# Binding the strands and charged helices of an rRNA maturation factor

This site asks an antibody to handle two kinds of chemistry at once. Its strands expose nonpolar side chains among polar ones, while its helices and loops are rich in arginine and lysine. Covering nonpolar surface is generally favorable, but covering a charge strips away water that a partner must replace.

The target is an rRNA maturation factor from the Microgenomates group, possibly a single domain of it, and the binder is an antibody Fv. All structures and binding effects here, however plausible, are computed rather than measured.

Target sequence: MIRILITRQARYPTDIRELRERVKTTLTKQGVGQAEVSVALVGERKMRELAQKYLGESSKYPVHEVLSFPSSGDIAFPDSGKLTQLGDIVICYPEARKIAIKRNRMMDDVIGELAQHATLHLLGIHHD

Starting Fv: VH: QITLKESGPTLVKPTQTLTLTCTVSGFSLTDYYIHWIRQPPGKALEWLGVIDDDDETDYNAAFMSRLTITKDNSKNQVVLTMNNMDPVDTATYYCARIDLFSPFLDYWGQGTLVTVSS VL: DIQMTQSPSSLSASVGDRVTITCKASQDIDIELAWYQQKPGKAPKLLIYDASFRYTGVPDRFSGSGYGTDFTFTISSLQPEDIATYFCQQYYKEPLTFGQGTKLEIK

Folding the sequences together gives this model.
Amino acid sequence: MIRILITRQARYPTDIRELRERVKTTLTKQGVGQAEVSVALVGERKMRELAQKYLGESSKYPVHEVLSFPSSGDIAFPDSGKLTQLGDIVICYPEARKIAIKRNRMMDDVIGELAQHATLHLLGIHHD
Amino acid sequence: QITLKESGPTLVKPTQTLTLTCTVSGFSLTDYYIHWIRQPPGKALEWLGVIDDDDETDYNAAFMSRLTITKDNSKNQVVLTMNNMDPVDTATYYCARIDLFSPFLDYWGQGTLVTVSS
Amino acid sequence: DIQMTQSPSSLSASVGDRVTITCKASQDIDIELAWYQQKPGKAPKLLIYDASFRYTGVPDRFSGSGYGTDFTFTISSLQPEDIATYFCQQYYKEPLTFGQGTKLEIK
């Protein structure tokens, strides 16, 4: 079982079904059958805060369009099942919009590509 | 220990402005979104709006002309201001939180009843 | 706005009974639905999120299912402490909207 948790505000319109399916398909193509991943759509300020906190970046660095934060823990389900928590994906919606405009792409396609890329990064990071 | 507590007046006259304060403890407002929700007596809950971790707000269109949500992270406070109160605005007002990575309201305040009458 | 319609509006059942409450969304909300329990004078408590997942500490007798527009909440064996109003809430799209609630009583 694969569980994809998605968070966003109304000012960040997103096709939730398409985004969930994109992450799920990426995981299943890599042979992952049981996992939890979260995806958060955030603004520029929050992305800078996360980059400063977890990557040690100064405020002068360019804003990331996507970050992934791997996890090494299991999550206990209320129904007594366990999923491996792979980690959290953070997509900067304003940066994704800049990409969509510059490359003449649909916003949900750009978000899906960023989510796919970040999902692969979670799978390439060793869990401690 | 995670808590949210609504405070402010319990009685407001029609046309007056309501100001409610949600005081939080046990978590940082820089990591959580705060929602305001109300429940008129005997009716369904109504979502009013949200202030996110970046101080950006989204409001229910039905209320957005009268509604302002602000916060002060250093005081652990989120403030609801609602102008031009009417008797139909009589309700219990709640604040509640969502973390960045989960889509559900996991902790709610106890609520405060605000009565709007002359 | 997405309308959430619950049925029944009230329900009377005996201890040990299986209780079922339904929630219909006015448009497709995928699985973005929660169920809450609210006792008189208290704040709502989250029971189920993403249509079917129990929140931490919620007893196994509470369950949910559904996808798209039709959702079901079930108490497998009603207990005396389950007297409350139960309601659904969608978080697919702002404004967040709530069902009118189902008042559950013990016979």
């Amino acid at each position: 079982m694969i569980r994809i948790l998605i968070t966003r505000q109304a000012r960040y319109p997103t096709d939730i079904r398409e985004l969930r399916e994109r992450v799920k398909t990426t995981l299943t193509k890599q042979g992952v059958g049981q996992a939890e991943v979260s995806v958060a759509l955030v603004g520029e300020r929050k992305m800078r805060e996360l980059a400063q906190k977890y990557l040690g970046e100064s405020s002068k660095y360019p804003v990331h369009e996507v970050l992934s934060f791997p996890s090494s823990g299991d999550i206990a389900f209320p129904d007594s099942g366990k999923l491996t928590q792979l980690g959290d994906i953070v997509i900067c919606y304003p940066e994704a919009r800049k990409i969509a405009i510059k490359r003449n792409r649909m916003m949900d396609d750009v978000i899906g590509e960023l989510a796919q890329h970040a999902t692969l990064h979670l799978l390439g990071i060793h869990h401690d | 220990q995670i808590t949210l507590k609504e405070s402010g007046p319990t009685l407001v006259k029609p046309t007056q402005t309501l100001t409610l304060t949600c005081t939080v403890s046990g978590f940082s407002l820089t990591d959580y979104y705060i929602h305001w929700i109300r429940q008129p007596p005997g009716k369904a809950l109504e979502w009013l709006g949200v202030i996110d971790d970046d101080d950006e707000t989204d409001y229910n269109a039905a209320f957005m002309s009268r509604l302002t949500i602000t916060k002060d992270n250093s005081k652990n406070q989120v403030v609801l201001t609602m102008n031009n109160m009417d008797p139909v605005d009589t309700a219990t007002y709640y604040c509640a939180r969502i973390d960045l990575f989960s889509p559900f309201l996991d902790y709610w305040g106890q609520g405060t009843l605000v009565t709007v009458s002359s | 706005d997405i309308q959430m319609t619950q049925s029944p509006s009230s329900l009377s059942a005996s201890v040990g009974d299986r209780v079922t409450i339904t929630c219909k969304a006015s448009q497709d909300i995928d699985i973005e639905l929660a169920w809450y329990q609210q006792k008189p004078g208290k704040a709502p408590k989250l029971l189920i999120y993403d249509a079917s997942f129990r929140y931490t500490g919620v007893p196994d007798r509470f369950s949910g299912s559904g996808y798209g527009t039709d959702f079901t909440f079930t108490i497998s064996s009603l207990q005396p402490e389950d007297i409350a109003t139960y309601f659904c809430q969608q978080y697919y799209k702002e404004p967040l909207t709530f069902g009118q609630g189902t008042k559950l009583e013990i016979k």

Numbering is sequential along each chain, not by an antibody scheme. Heavy-chain and light-chain residues belong to the binder. Each candidate is built on and compared with the reference, the best design so far.

## Heavy-chain F101D and light-chain D30Y

Heavy-chain F101, in CDR-H3, rests against target S38, A40, D88 and V90. Light-chain D30, in CDR-L1, forms salt bridges with target R17 and R20.

Predicted binding is far weaker, and the start remains the reference. No reliable pose emerges. A carboxylate may be poorly tolerated beside target D88, but the light chain also gives up a complementary charge.

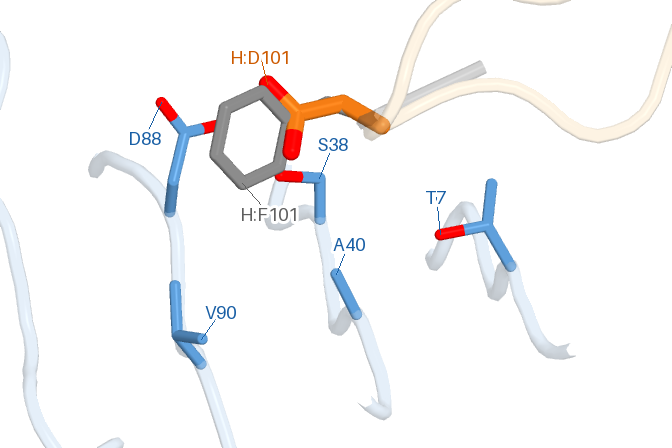
Heavy-chain F101D laid onto the reference pose near target A40, D88 and V90, with the old side chain gray, the new one orange and target residues blue. Each close-up shows one of several predicted models, with close polar atoms joined by dashes; the description keeps to bonds found in a majority of the models.

## Heavy-chain D58G and light-chain Y49F

Heavy-chain D58, in CDR-H2, grazes target Q9, A10 and R11. Light-chain Y49, a framework residue, lies against target R3 and L5.

The pair is predicted to be harmless but brings no gain, so the reference stands. Glycine makes no steady contact, and phenylalanine retains only target R3. Neither the carboxylate nor the hydroxyl appears essential here.

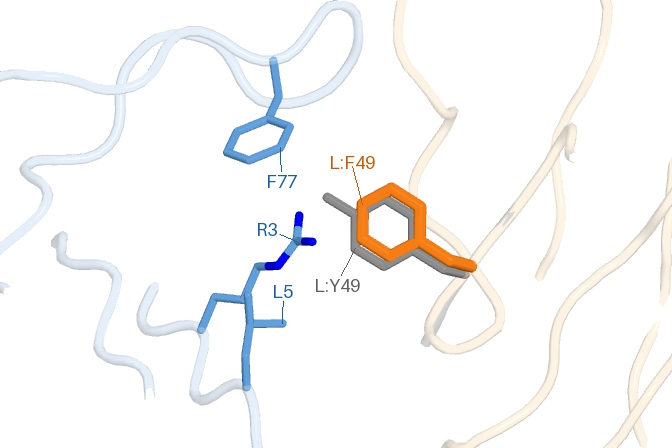
Light-chain Y49F with target R3, L5 and F77.

## Light-chain K93Y and E94L

In CDR-L3, light-chain K93 has no stable target contact, while E94 leans on target A10.

This candidate is a poorer predicted binder and is dropped. Tyrosine reaches target R8, and leucine still meets target A10. These contacts do not explain the decline.

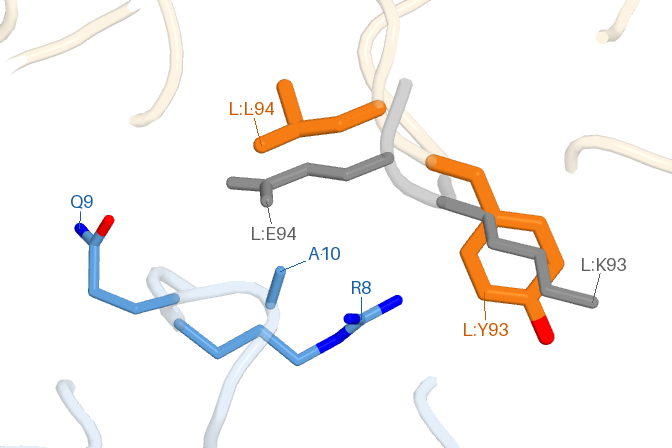
Light-chain K93Y and E94L beside target R8, Q9 and A10.

## Heavy-chain S102R and light-chain D30Y

Heavy-chain S102, in CDR-H3, only brushes target T7. Light-chain D30 pairs with target R17 and R20.

Predicted binding is stronger, and both replacements enter the reference. Arginine lies along target L5, forms a salt bridge with E36 and makes a backbone hydrogen bond to T7. Tyrosine covers target I16, R17 and R20 and hydrogen-bonds to R20, which light-chain I31 and E32 release. Broader packing and a new charge pair may outweigh the lost salt bridges, though neither replacement is isolated.

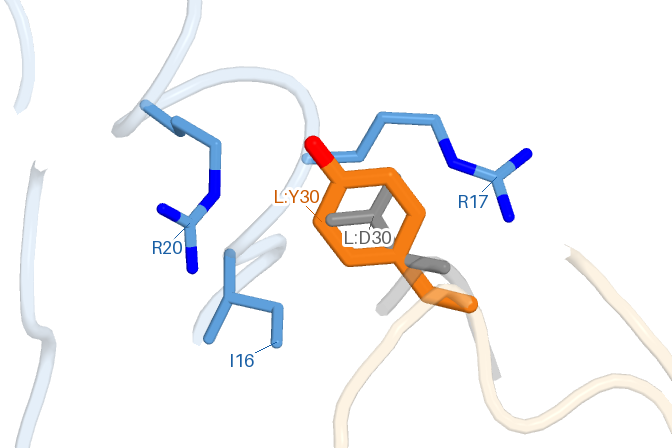
Light-chain D30Y with target I16, R17 and R20.

## Heavy-chain F101I and light-chain R54Y

Heavy-chain F101 covers the strand patch around target A40 and V90. Light-chain R54, in CDR-L2, touches target D79.

The combination is predicted to be very harmful and is discarded. The complex cannot be modelled with confidence. Since isoleucine is also nonpolar, the patch may need a ring's shape, although removing a positive charge near target D79 could contribute.

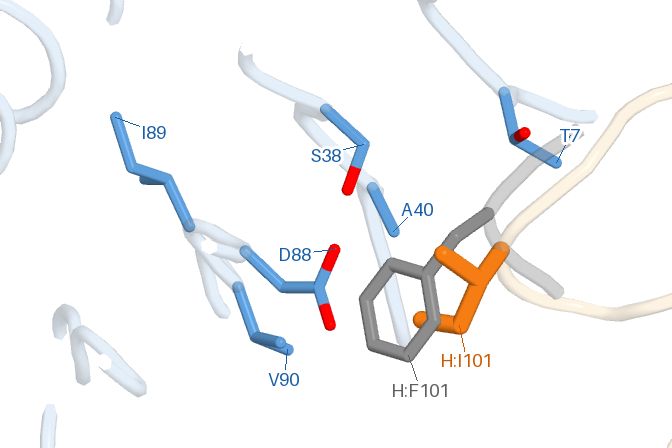
Heavy-chain F101I near target S38, A40, D88 and V90.

## Heavy-chain D52T, L100A and F101Q

Heavy-chain D52, in CDR-H2, pairs with target R11. Heavy-chain L100 contacts target A40 and bonds through its backbone to T7, next to heavy-chain F101 on the strand patch.

The result is a far poorer predicted binder, and none of it is kept. No dependable pose is available, but losing a charge partner and much nonpolar surface together is a plausible cause.

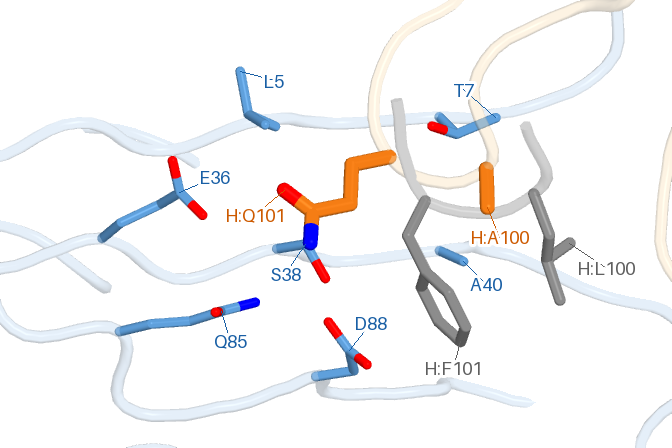
Heavy-chain L100A and F101Q laid onto the reference pose near target T7, S38, A40 and D88.

## Heavy-chain Y33L with light-chain E32D and R54H

Heavy-chain Y33, in CDR-H1, rests on target Q9. Light-chain E32 now pairs with target R8 and touches I16, while light-chain R54 meets target D79.

Predicted binding is much weaker, so the reference holds. Leucine only skims target Q9, aspartate pairs with target R20 instead, and histidine has no steady partner. Heavy-chain P103 also leaves target T7. The shorter side chains may lack the necessary reach.

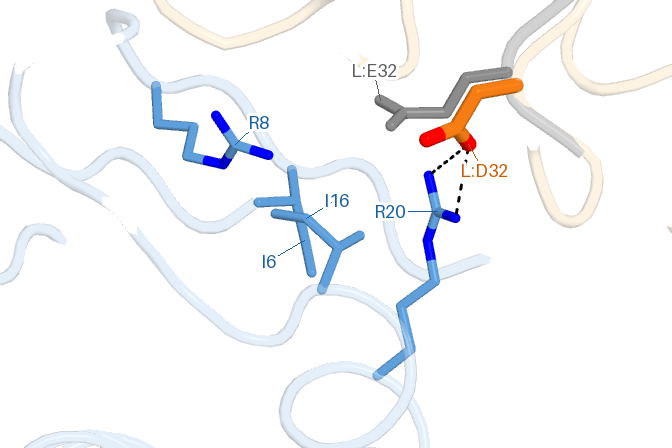
Light-chain E32D among target R8, I16 and R20.

## Heavy-chain D99Y with light-chain E32L and Y49R

Heavy-chain D99, in CDR-H3, grazes target T7. Light-chain E32 engages target R8 and I16, and light-chain Y49 contacts target L5 and hydrogen-bonds to R3.

The set is predicted to be harmful and is not retained. Tyrosine stays marginal, leucine disengages, and light-chain Y92 loses its backbone bond to target R8. The new arginine pairs with target E36 but approaches the positive R3. That repulsion and the release of target R8 probably outweigh the gains.

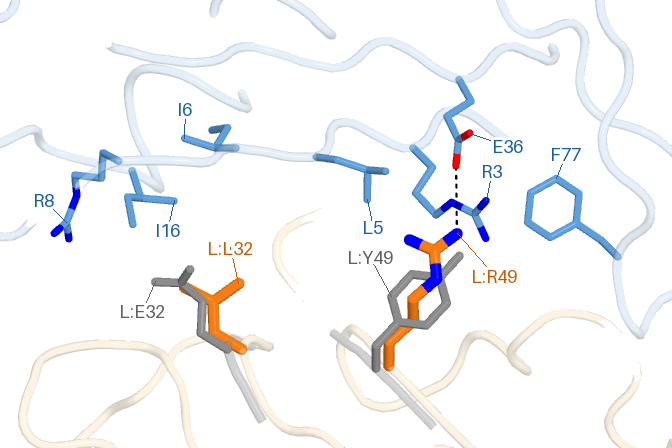
Light-chain E32L and Y49R with target R3, R8, I16 and E36.

## Heavy-chain D31R and F101H

Heavy-chain D31, in CDR-H1, lightly touches target K46 and K53, while heavy-chain F101 occupies the strand patch.

This is a much poorer predicted binder, leaving the reference unchanged. Arginine finds no stable contact. Histidine hydrogen-bonds to target S38 and touches D88, but loses A40 and V90. A polar ring seems a poor substitute, and a positive charge near the lysines may add to the cost.

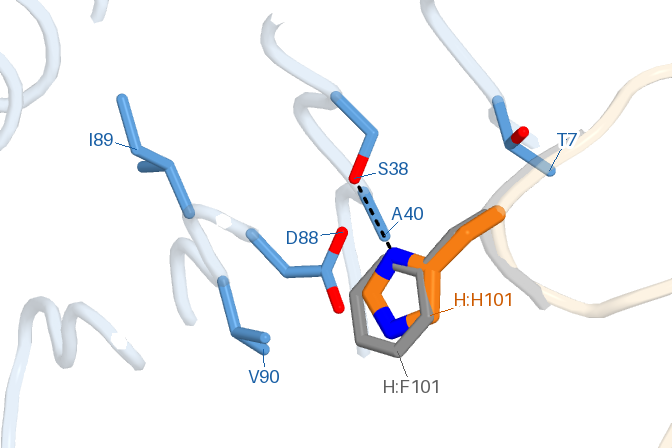
Heavy-chain F101H with target S38, A40, D88 and V90.

## Heavy-chain Y33M and D58N

Heavy-chain Y33 sits against target Q9, and heavy-chain D58 just reaches target A10.

Together the replacements are predicted to be helpful, and both are carried forward. Methionine keeps the packing and asparagine stays peripheral, so the contacts leave the gain unexplained. Flexible methionine may fit target Q9 in a way that branched leucine does not.

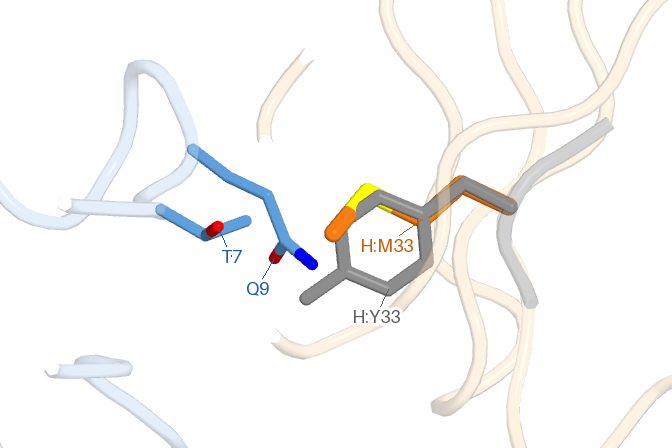
Heavy-chain Y33M beside target T7 and Q9.

## Heavy-chain D55A and F101A with light-chain Y30P and Y49F

Heavy-chain D55, in CDR-H2, brushes target R45, and heavy-chain F101 covers the strands. Light-chain Y30 spans target I16, R17 and R20, while light-chain Y49 meets target R3 and L5.

Predicted binding is far weaker, and the candidate is set aside. The pose shifts, neither alanine makes firm contact, proline keeps only target R17, and phenylalanine only R3. CDR-H2 gains hydrogen bonds but loses its salt bridge to target R11. The new bonds apparently cannot offset the missing aromatic packing.

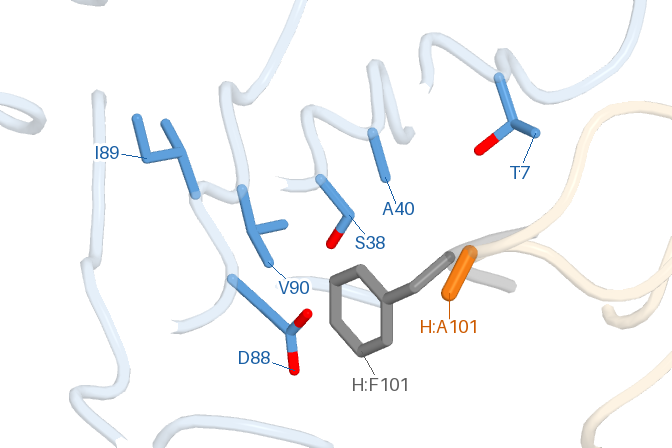
Heavy-chain F101A near target T7, S38, A40 and V90.

## Heavy-chain D52E, N58I and D99Q with light-chain F53Y

Heavy-chain D52 touches target Q9 and pairs with R11. Heavy-chain N58 and D99 graze target A10 and T7, respectively. Light-chain F53, in CDR-L2, lies on target M1 and R3.

These replacements are predicted to be strongly harmful as a group and are dropped. Glutamate hydrogen-bonds to target Q9 but loses R11, and nearby heavy-chain contacts with target Q9 and K46 disappear. Isoleucine settles on target A10, while glutamine and tyrosine preserve the old contacts. The longer acid may disturb the loops despite conserving charge.

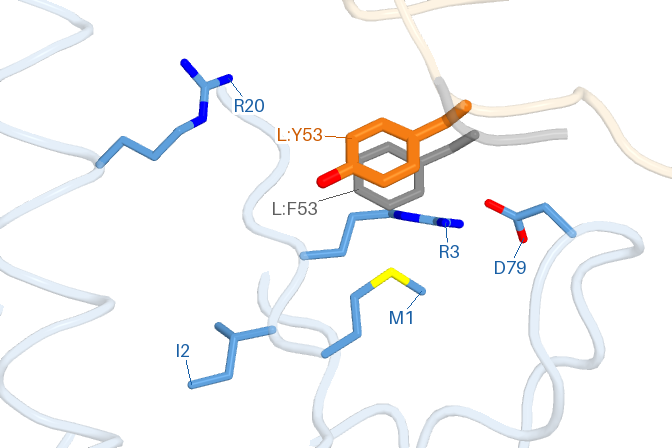
Light-chain F53Y with target M1 and R3.

## Heavy-chain T30A and D31E

In CDR-H1, heavy-chain T30 makes a backbone hydrogen bond to target K46, and heavy-chain D31 now pairs with target K53.

Predicted binding is about the same, and the reference stays. Both interactions survive, and heavy-chain D55 gains a salt bridge to target R45. Presumably the backbone bond does not need threonine, and the flexible lysine accommodates either acid.

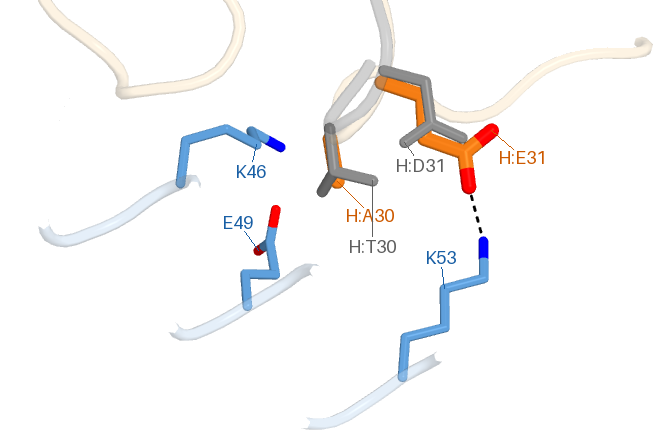
Heavy-chain T30A and D31E beside target K46, E49 and K53.

## Heavy-chain F101Q and F104V

Heavy-chain F101 lies on the strand patch, whereas F104, further along CDR-H3, scarcely reaches target L5.

A far poorer predicted binder results and is rejected. Its placement on the target is uncertain. Polar glutamine probably suits the patch badly, though valine could also alter the loop's support.

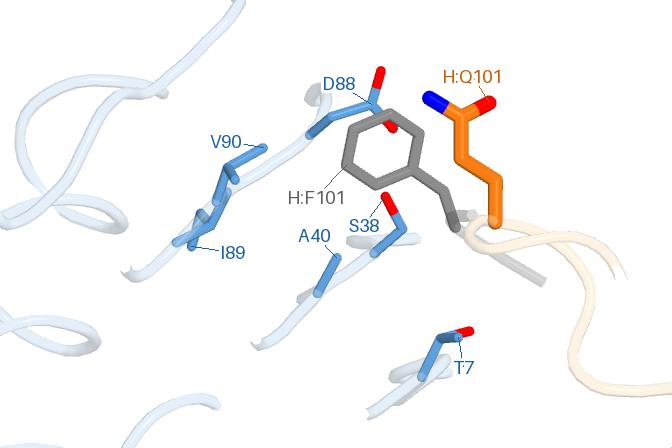
Heavy-chain F101Q near target S38, A40, D88 and V90.

## Heavy-chain D99H with light-chain S52D and L96F

Heavy-chain D99 skims target T7. Light-chain S52, in CDR-L2, and L96, in CDR-L3, have no persistent target contact.

The candidate is a better predicted binder and becomes the reference. The new residues add no contacts, and light-chain Y49 loses target R3. Effects on loop shape or chain pairing are possible, but the interface offers no direct explanation.

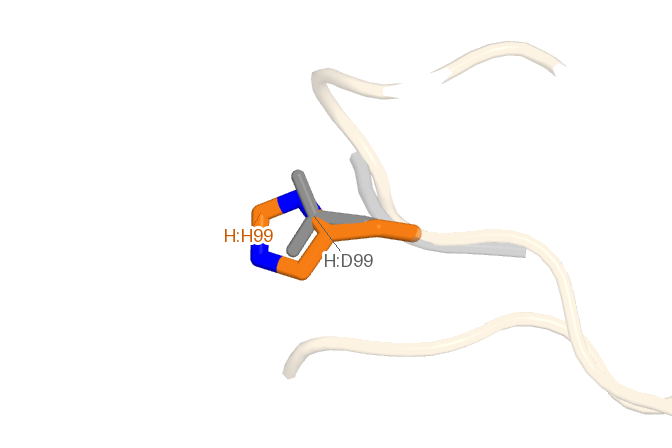
Heavy-chain D99H, with no target residue close enough to be drawn.

## Heavy-chain Y32S and I98L with light-chain I31W and Y91K

Light-chain I31, in CDR-L1, touches target R20 in the current reference. Heavy-chain Y32 (CDR-H1) and I98 (CDR-H3), like light-chain Y91 (CDR-L3), lack steady target contacts.

Predicted binding is stronger, and all four replacements are kept. Tryptophan spreads across target I16, R17 and R20. Leucine grazes target T7, lysine grazes I6, and serine stays clear. Heavy-chain D53 gains hydrogen bonds to target Q9 and K46, while light-chain D28 loses its salt bridge to target R17. The broad indole plausibly suits the arginines' flat ends and nonpolar stems, but its contribution is not isolated.

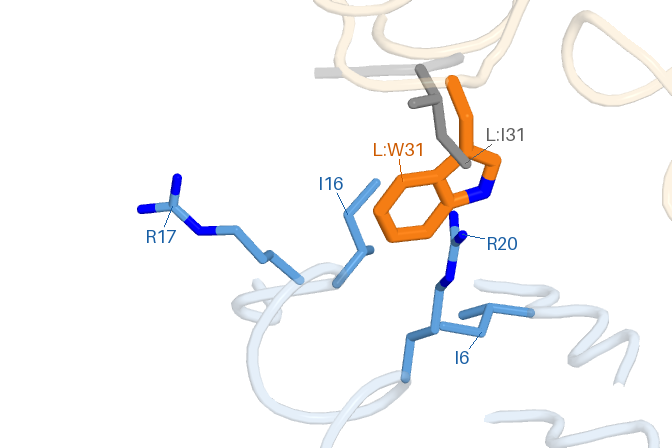
Light-chain I31W with target I16, R17 and R20.

## The resulting design

This last reference is the best overall and a far better predicted binder than the start. It carries heavy-chain Y32S, Y33M, D58N, I98L, D99H and S102R, with light-chain D30Y, I31W, S52D, Y91K and L96F.

Final Fv: VH: QITLKESGPTLVKPTQTLTLTCTVSGFSLTDSMIHWIRQPPGKALEWLGVIDDDDETNYNAAFMSRLTITKDNSKNQVVLTMNNMDPVDTATYYCARLHLFRPFLDYWGQGTLVTVSS VL: DIQMTQSPSSLSASVGDRVTITCKASQDIYWELAWYQQKPGKAPKLLIYDADFRYTGVPDRFSGSGYGTDFTFTISSLQPEDIATYFCQQKYKEPFTFGQGTKLEIK

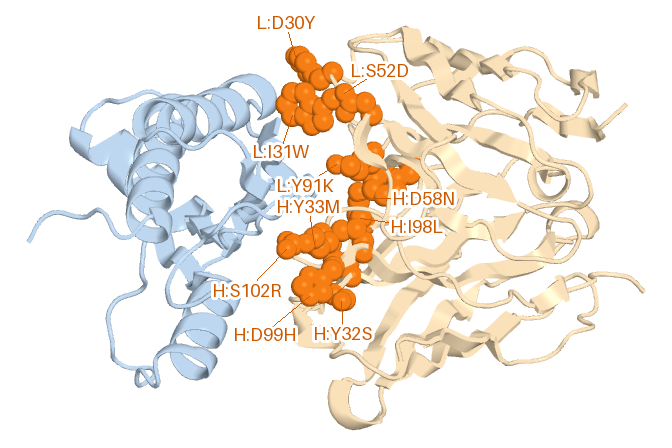
The whole final complex, with the target pale blue, the binder pale orange and side chains that differ from the start as orange spheres.

## What this target wants from a binder

On the strands, the predictions favor nonpolar heavy-chain L100, F101 and P103, with heavy-chain R102 reaching target E36 and D88. Every candidate replacing heavy-chain F101 has much weaker predicted binding. Each carries other replacements too, but the pattern argues for a nonpolar aromatic ring.

Over target I16, R17 and R20, the favored designs place large aromatics at light-chain positions 30 and 31. Elsewhere they retain acids: heavy-chain D31, D52, D53 and D54 face target K53, R11, K46 and R45, respectively, and light-chain E32 faces target R8. Methionine at heavy-chain position 33 maintains packing against target Q9.

The predictions discourage small, branched or polar residues at heavy-chain position 101 and, more tentatively, positive charges beside target R3 or K53. They also suggest preserving acid length at heavy-chain D52 and light-chain E32, where keeping the charge alone does not keep the modelled partner.